Editing a minibinder against ribose-5-phosphate isomerase B

The target was bacterial ribose-5-phosphate isomerase B, an enzyme that interconverts ribose 5-phosphate and ribulose 5-phosphate. The site comprised a helix, a neighbouring strand and nearby loops.

Target sequence: MKKIAFGCDHVGFILKHEIVAHLVERGVEVIDKGTWSSERTDYPHYASQVALAVAGGEVDGGILICGTGVGISIAANKFAGIRAVVCSEPYSAQLSRQHNDTNVLAFGSRVVGLELAKMIVDAWLGAQYEGGRHQQRVEAITAIEQRRN

The starting binder, 70 residues long: QEERYKKIYVFEGSIEEQMEYLKFLHEKVEDDKDEDSVDYILYRRVKRQLEEAAEEYGDEEALEYLRKLQ

Predicted complex (target, then binder):
């Protein structure tokens, strides 16, 4: 992935800034959807901004941070075409790309420190979807979201 | 250098949000004299974006803040 939309709530702001710096240093293009201060905000807004950018093809993938990563990932997963994953370690981040074609990575600023977050992000960005036998299950997930009623 | 930087980082904040982020970045670079650091590069990028937006919309509060950074 070469172009990333990034969002967070106020709890995730400091870690988002540090990971943005990490990505920029490595030549990854970042579209920063906010927030941009520690002033209290609500994570569903930022999940929506990133999810729309990913689903609309503006970017290759998204990264989302809140206190745990859980709520912001749930909100993003309400958008058609989004496969968001919460990861607190790099192995599941890597495999989520390879096996599940995840397009949004989430984690918690209260859960992971900066150096672990860099490892999680690097593992996710450096992995590629393998397709093949995994595609049937990815399509089954899509079929679930398409049954809206 | 700067054109490569424009391709790497884009943000979509209001003038108020741009100003808040610039204040944060200014604090990070204030005692750091490494003009090649990513924090300094981001500071310059956000500062220029705010300058353009504040001038376009005539935002006097933002223009006043920017003058103090000189």
């Amino acid at each position: 992935m070469k172009k990333i939309a990034f969002g967070c709530d106020h709890v995730g702001f400091i870690l988002k800034h540090e990971i943005v710096a990490h990505l920029v240093e490595r030549g990854v293009e970042v579209i920063d959807k906010g927030t941009w201060s520690s002033e209290r905000t609500d994570y569903p807004h930022y999940a929506s901004q990133v999810a729309l950018a990913v689903a609309g093809g503006e970017v290759d993938g998204g990264i989302l941070i809140c206190g745990t990563g859980v709520g912001i990932s749930i909100a993003a997963n309400k958008f058609a075409g989004i496969r968001a994953v919460v990861c607190s370690e790099p192995y599941s981040a890597q495999l989520s790309r390879q096996h599940n074609d995840t397009n949004v990575l989430a984690f918690g600023s209260r859960v992971v420190g900066l150096e672990l977050a860099k490892m999680i992000v690097d593992a996710w960005l450096g992995a590629q979807y393998e397709g093949g036998r995994h595609q049937q299950r990815v399509e089954a997930i899509t079929a679930i979201e398409q049954r809206r009623n | 250098q700067e054109e490569r930087y424009k391709k790497i980082y884009v943000f979509e904040g209001s003038i108020e949000e741009q100003m808040e982020y610039l204040k944060f970045l200014h604090e990070k670079v204030e005692d750091d004299k490494d003009e090649d650091s990513v924090d300094y590069i981001l500071y310059r990028r956000v500062k220029r974006q705010l300058e353009e937006a504040a001038e376009e919309y005539g935002d006097e509060e933002a223009l006043e803040y920017l003058r103090k950074l000189q």

All structures and outcomes were computed rather than measured, with each edit's effect inferred from a prediction of the complex.

At the start, binder residues 8 to 12 ran alongside the target strand, while the binder's first two helices lay against the target helix. Each mutant was made from, and compared with, the best design so far, the incumbent.

The first mutant, Val10Thr, was predicted to leave the complex about as stable, and was not kept. Threonine preserved the binder strand's backbone hydrogen bonds to target Val30 and Asp32 but lost valine's contact with target Ile31, suggesting that this contact was dispensable.

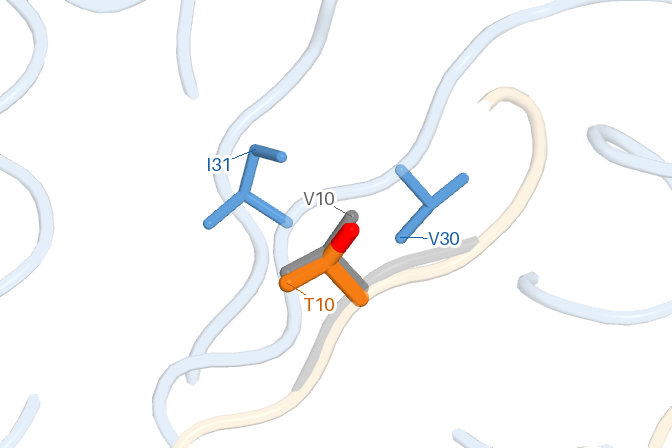
Val10Thr beside target Val30 and Ile31, with the old side chain in gray, the new in orange and target residues in blue. Only one of the repeated predictions is pictured each time, with dashes for its possible hydrogen bonds; the text goes by what most predictions agree on, which may be fewer bonds.

Against the incumbent, Phe11Leu likely won on predicted binding. The smaller strand residue still lay against target Trp36, though no longer against Asp32. Elsewhere, binder Glu12 settled onto target Ile31 and Lys33, and binder Leu42 onto target Ala21, while binder Tyr9 left target Val24. Leucine may have let the surfaces seat better, and this mutant became the incumbent.

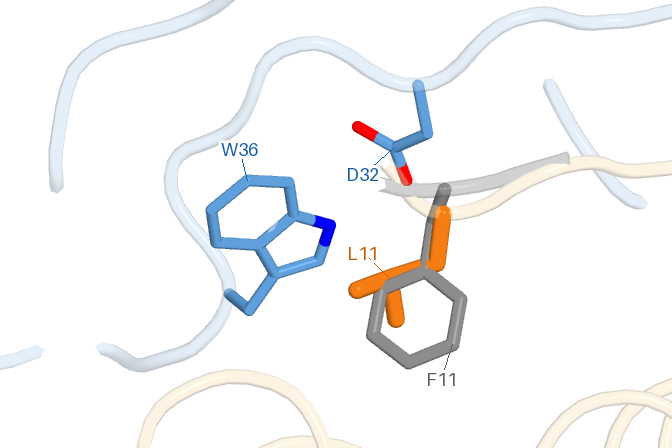
Phe11Leu beside target Asp32 and Trp36.

With Ile8Asn introduced, binding was expected to stay about the same, so the incumbent stood. This loop residue exchanged contact with target Val24 for Gly27 and kept its backbone hydrogen bond to target Val30, which may have mattered more than its side chain.

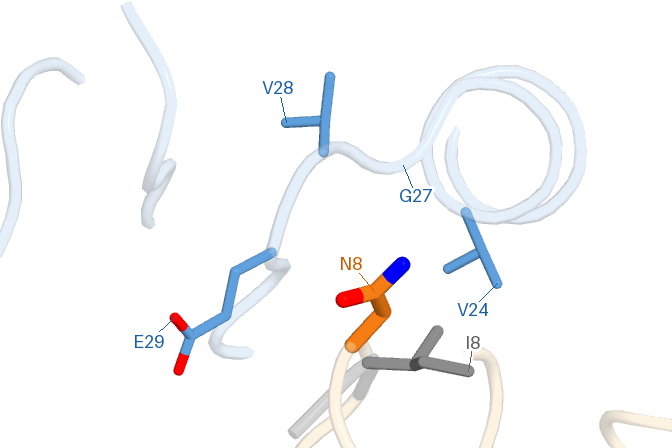
Ile8Asn beside target Val24, Gly27, Val28 and Glu29.

Swapping in Lys7Tyr/Glu17Ala gave a mutant predicted to bind much like the incumbent, and neither edit was kept. Loop position 7 only grazed target Glu29 with either residue. In the first helix, alanine still touched target Trp36, so glutamate's charge seemed unnecessary there.

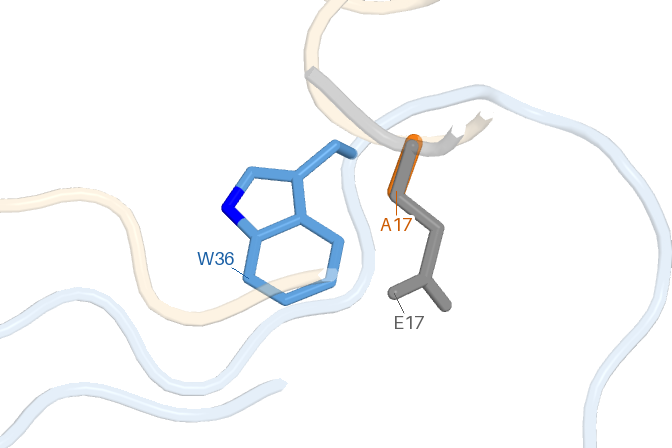
Glu17Ala beside target Trp36.

Tyr9Arg probably impaired binding severely, by the prediction. From the binder strand, tyrosine had rested on target Val20, Val30 and Asp32 and hydrogen-bonded to Asp32. Arginine lay against target Ile31 instead, and binder residues 8 and 10 lost their backbone bonds to target Val30. A flexible, charged side chain apparently suited this largely nonpolar patch poorly.

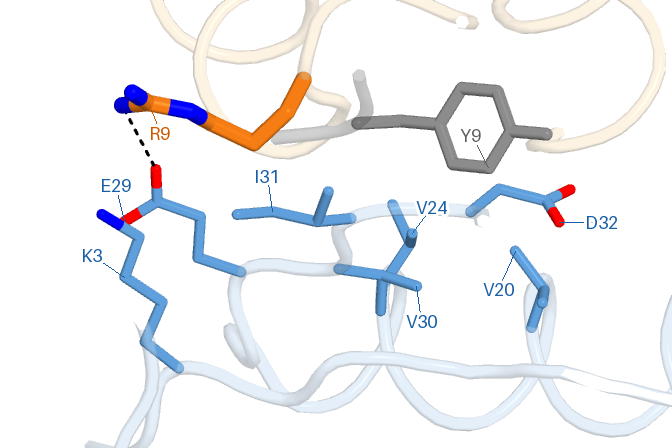
Tyr9Arg with target residues including Val20, Val30, Ile31 and Asp32.

Ile8Pro left the modelled stability essentially unchanged and was not adopted. Contact with target Val24 disappeared, but the backbone bond to target Val30 survived. Proline has no amide hydrogen to donate, yet its carbonyl can still accept a hydrogen bond.

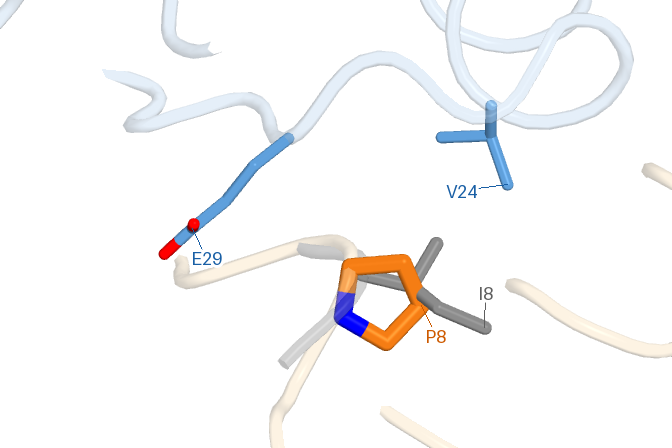
Ile8Pro beside target Val24 and Glu29.

Against the incumbent, Tyr9Val lost heavily on predicted binding. Valine scarcely reached target Val20, Val24 and Val30, and had no hydroxyl to offer target Asp32. Being nonpolar and well suited to a strand was seemingly not enough without tyrosine's reach.

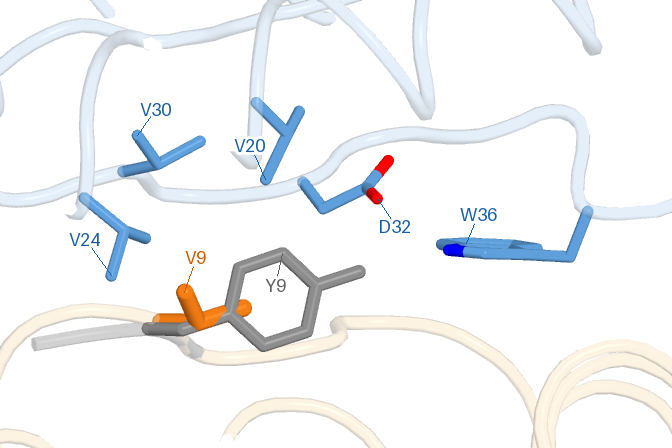
Tyr9Val with target residues including Val20, Val24, Val30 and Asp32.

When Tyr9Phe/Leu11Pro was introduced, binding was predicted to weaken. Phenylalanine kept tyrosine's packing and added target Val24, but lost the hydrogen bond to target Asp32, while proline still touched target Trp36. The missing hydroxyl, proline's constraint on the strand, or both could have been responsible.

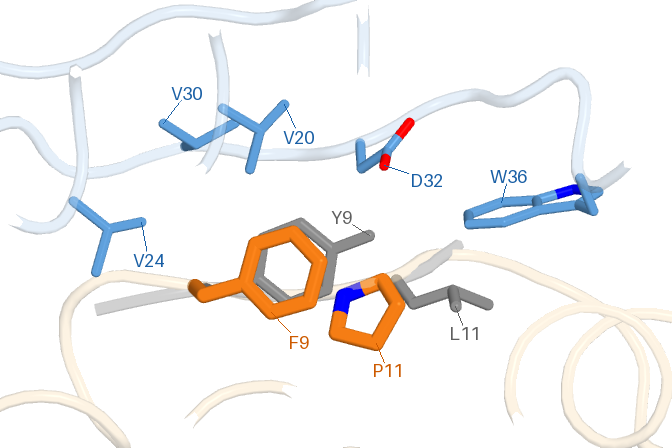
Tyr9Phe/Leu11Pro beside target Val20, Val24, Val30, Asp32 and Trp36.

Swapping in Val10Thr/Glu12Gln produced a far weaker binder in the prediction. Binder Glu12, just past the strand, had touched target Ile31, made a backbone bond to Asp32 and formed a salt bridge with Lys33. Now neither edited residue held a consistent contact. Since Val10Thr alone had been tolerated in the starting design, suspicion fell on the lost charge, though a joint effect remained possible.

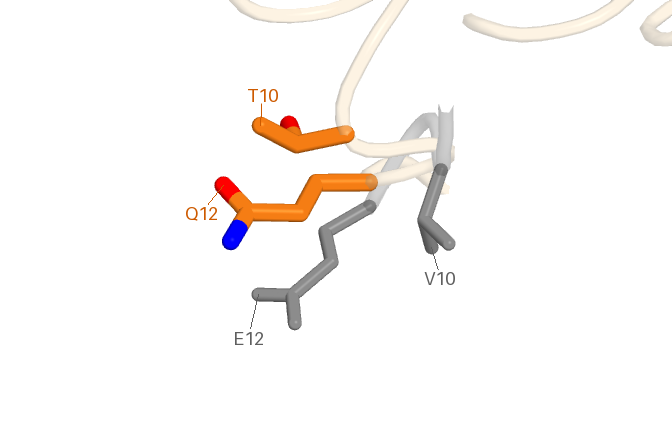
Val10Thr/Glu12Gln, with the old binder laid onto the new pose.

Phe24Ile/Asp39Ile probably impaired binding, as modelled. In the first helix, isoleucine kept target Phe13 and reached Ser37 but lost Ile14 and His17. In the second, nonpolar contact replaced aspartate's hydrogen bond to target His17. Binder Tyr21 also lost its bond to that histidine, and binder Lys28 its salt bridge to target Glu18. New contacts with target Ser37 and Lys16 apparently could not compensate.

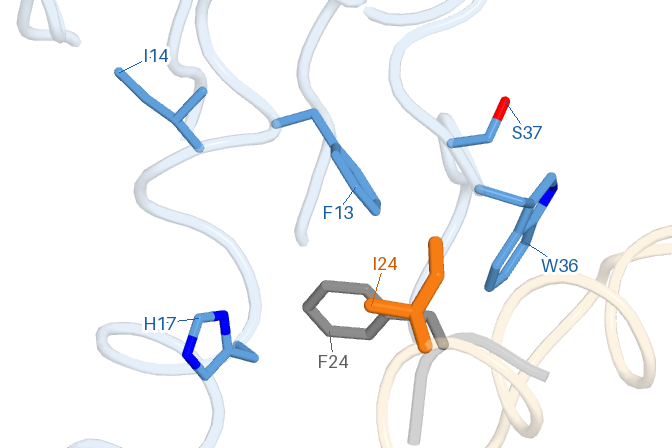
Phe24Ile beside target Phe13, Ile14, His17, Trp36 and Ser37.

Val10Asn was predicted to destabilize the complex greatly. The mutant could not be placed reliably on the target, leaving no new contacts to explain the result. Valine and threonine both branch at the beta carbon and favor strands, whereas asparagine may have undermined the pairing with target Val30 and Asp32.

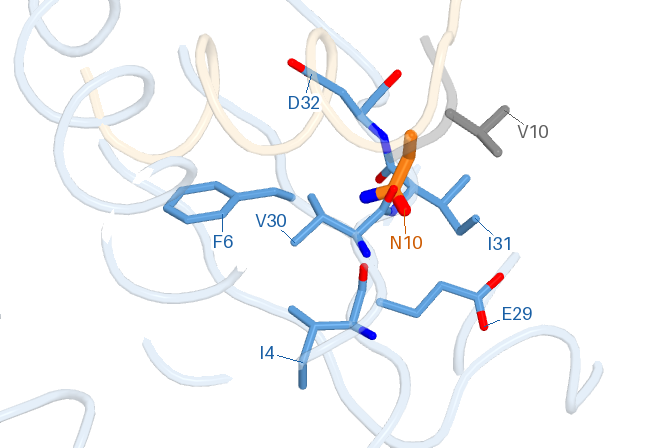
Val10Asn laid onto the earlier design's pose, with target residues including Val30, Ile31 and Asp32.

Against the incumbent, Tyr21Leu lost by a wide margin in computed binding. From the first helix, tyrosine had spanned target Phe13 and Trp36 while hydrogen-bonding to His17. Leucine retained only target Phe13, suggesting that the ring, its hydroxyl or both were important.

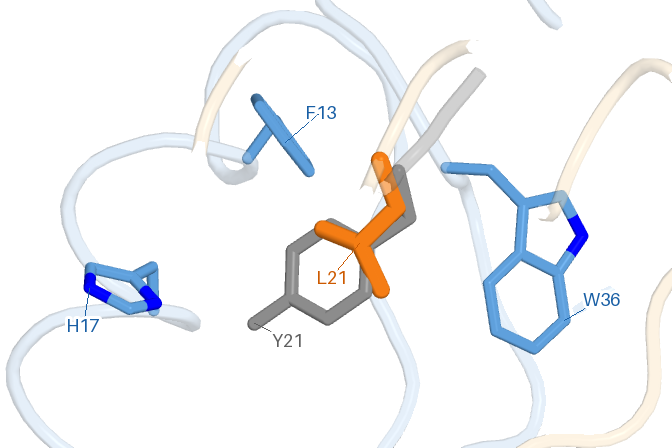
Tyr21Leu beside target Phe13, His17 and Trp36.

With Val10Thr/Glu20Asn introduced, binding was predicted to improve, and both edits joined Phe11Leu in the incumbent. Threonine again kept the backbone bonds and gave up target Ile31. In the first helix, glutamate had only brushed target Trp36 and Ser37, and asparagine brushed just Trp36. These contacts did not explain the gain. The earlier tie for Val10Thr pointed toward Glu20Asn, but that edit was never tried alone.

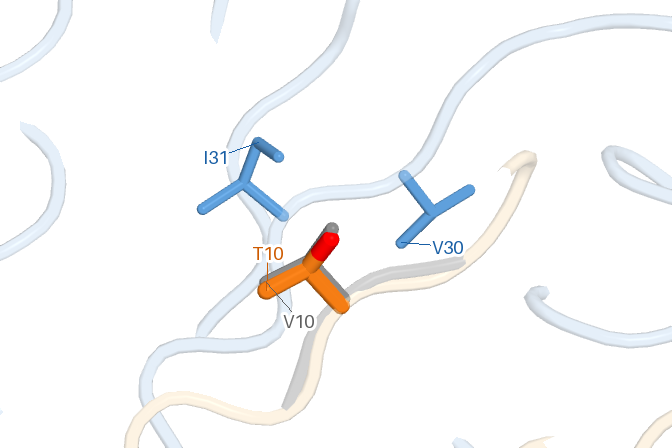
Val10Thr beside target Val30 and Ile31.

Swapping in Phe24Trp/Leu42Trp left a much weaker predicted binder. Binder position 24 kept target Phe13 and His17 but lost Ile14. Position 42, in the second helix, kept target Val20 and traded Ala21 for His17 and Val24, while binder Val38 lost target Val24. Two bulky rings may have crowded the helices.

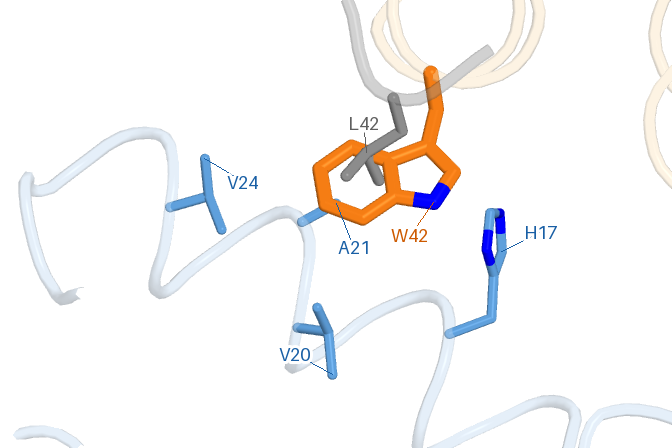
Leu42Trp beside target His17, Val20, Ala21 and Val24.

Glu12Lys/Glu17Gln probably impaired binding greatly, according to a prediction that yielded no trustworthy arrangement of the complex. Binder position 17, on target Trp36, had already tolerated alanine, so the likelier cause was a positive charge facing target Lys33 in place of the salt bridge.

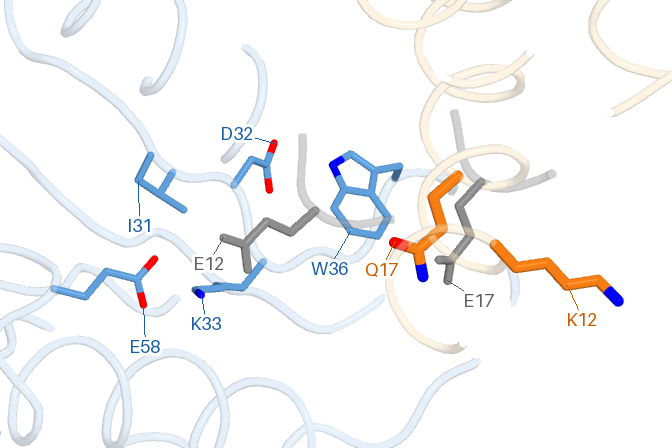
Glu12Lys/Glu17Gln laid onto the earlier design's pose, with target residues including Lys33, Trp36 and Glu58.

Asp39Tyr strongly destabilized the modelled complex. Tyrosine leaned on target His17 where aspartate had hydrogen-bonded to it. Binder Lys28 lost contact with that histidine, and binder Leu42 with target Val20. As the mutant containing Asp39Ile had hinted, a small polar partner seemed to fit best here.

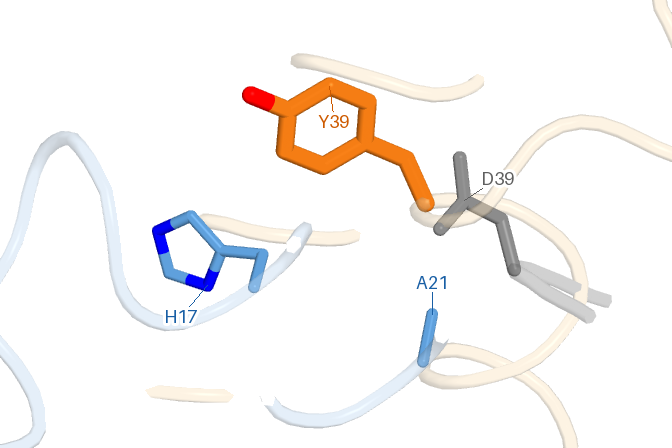
Asp39Tyr beside target His17 and Ala21.

Against the incumbent, Ile8Leu/Tyr9Phe lost badly on predicted binding. Leucine added contacts with target Gly27 and Glu29, and binder Tyr5 reached target Val24, but binder Leu42 left target Val20. Phenylalanine packed as tyrosine had, without the hydrogen bond to target Asp32. Both mutants containing Tyr9Phe had thus lost ground, implicating the hydroxyl without isolating it.

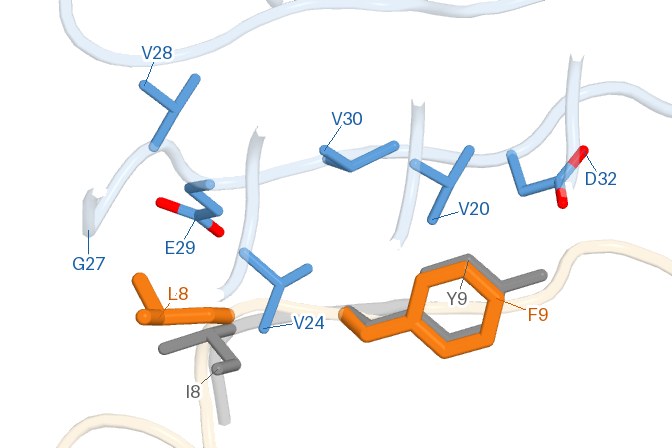
Ile8Leu/Tyr9Phe with target residues including Val20, Val24, Gly27, Glu29, Val30 and Asp32.

When Thr10Val/Gly13Phe was introduced, binding was expected to weaken sharply, and no dependable placement emerged. Valine had served at position 10 before, which made Gly13Phe the likelier cause. That loop glycine had only skimmed target Trp36, but may have allowed a turn or close approach that phenylalanine could not.

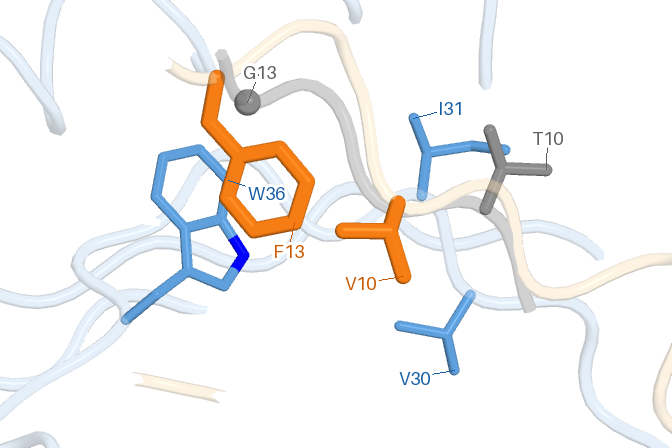
Thr10Val/Gly13Phe laid onto the earlier design's pose, beside target Val30, Ile31 and Trp36.

Swapping in Ile8Asn/Glu12Asn gave a weaker binder in the prediction. Binder Asn8 hydrogen-bonded to the backbone of target Val24 and touched Gly27 and Glu29. Binder Asn12 kept its backbone bond but lost target Ile31 and the salt bridge to Lys33, and binder Leu42 left target Val20. Since Ile8Asn alone had tied earlier, losing Glu12 was the more plausible cause.

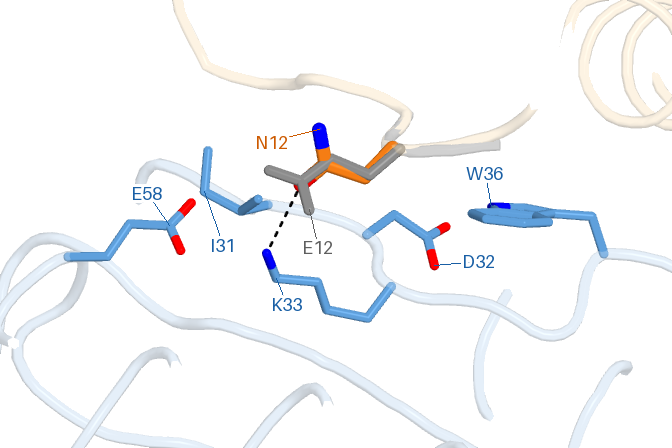
Glu12Asn with target residues including Ile31, Asp32 and Lys33.

The best design overall carried Val10Thr/Phe11Leu/Glu20Asn and was predicted to bind better than the starting design.

Final sequence: QEERYKKIYTLEGSIEEQMNYLKFLHEKVEDDKDEDSVDYILYRRVKRQLEEAAEEYGDEEALEYLRKLQ

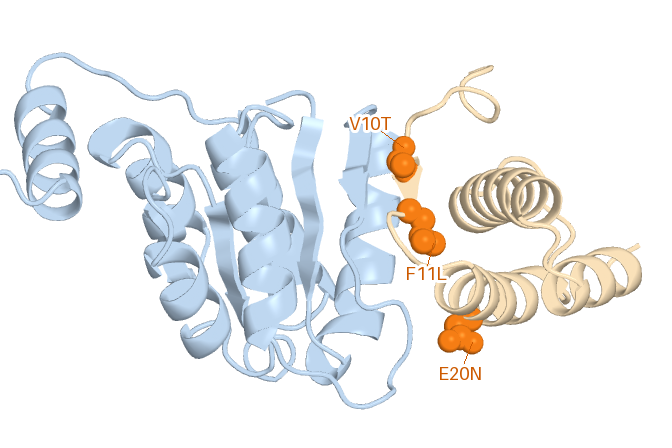
The whole final complex, with the target in pale blue, the binder in pale orange and the side chains that differ from the start as orange spheres.

The predictions favored a binder strand paired with the backbone of target Val30 and Asp32. Along it, they preferred tyrosine at 9, covering the target's valines and bonding to its Asp32, a beta-branched residue at 10, and leucine over phenylalanine at 11. Paired edits suggested keeping glutamate at 12, opposite target Lys33, and glycine at 13. Binder positions 7, 8 and 17 were more forgiving, and asparagine at 20 was favored together with threonine at 10.

In the binder's helices, the predictions favored Tyr21 and Asp39 as hydrogen-bond partners for target His17. Less certainly, they favored binder Phe24 and Leu42 against the target helix, where binder Lys28 and Val38 also made contacts but were never varied. The changes they argued against were shortening either interface tyrosine, putting arginine at 9 or asparagine at 10, removing the negative charge at 12, and adding bulky rings at 13, at 39, or at 24 and 42 together.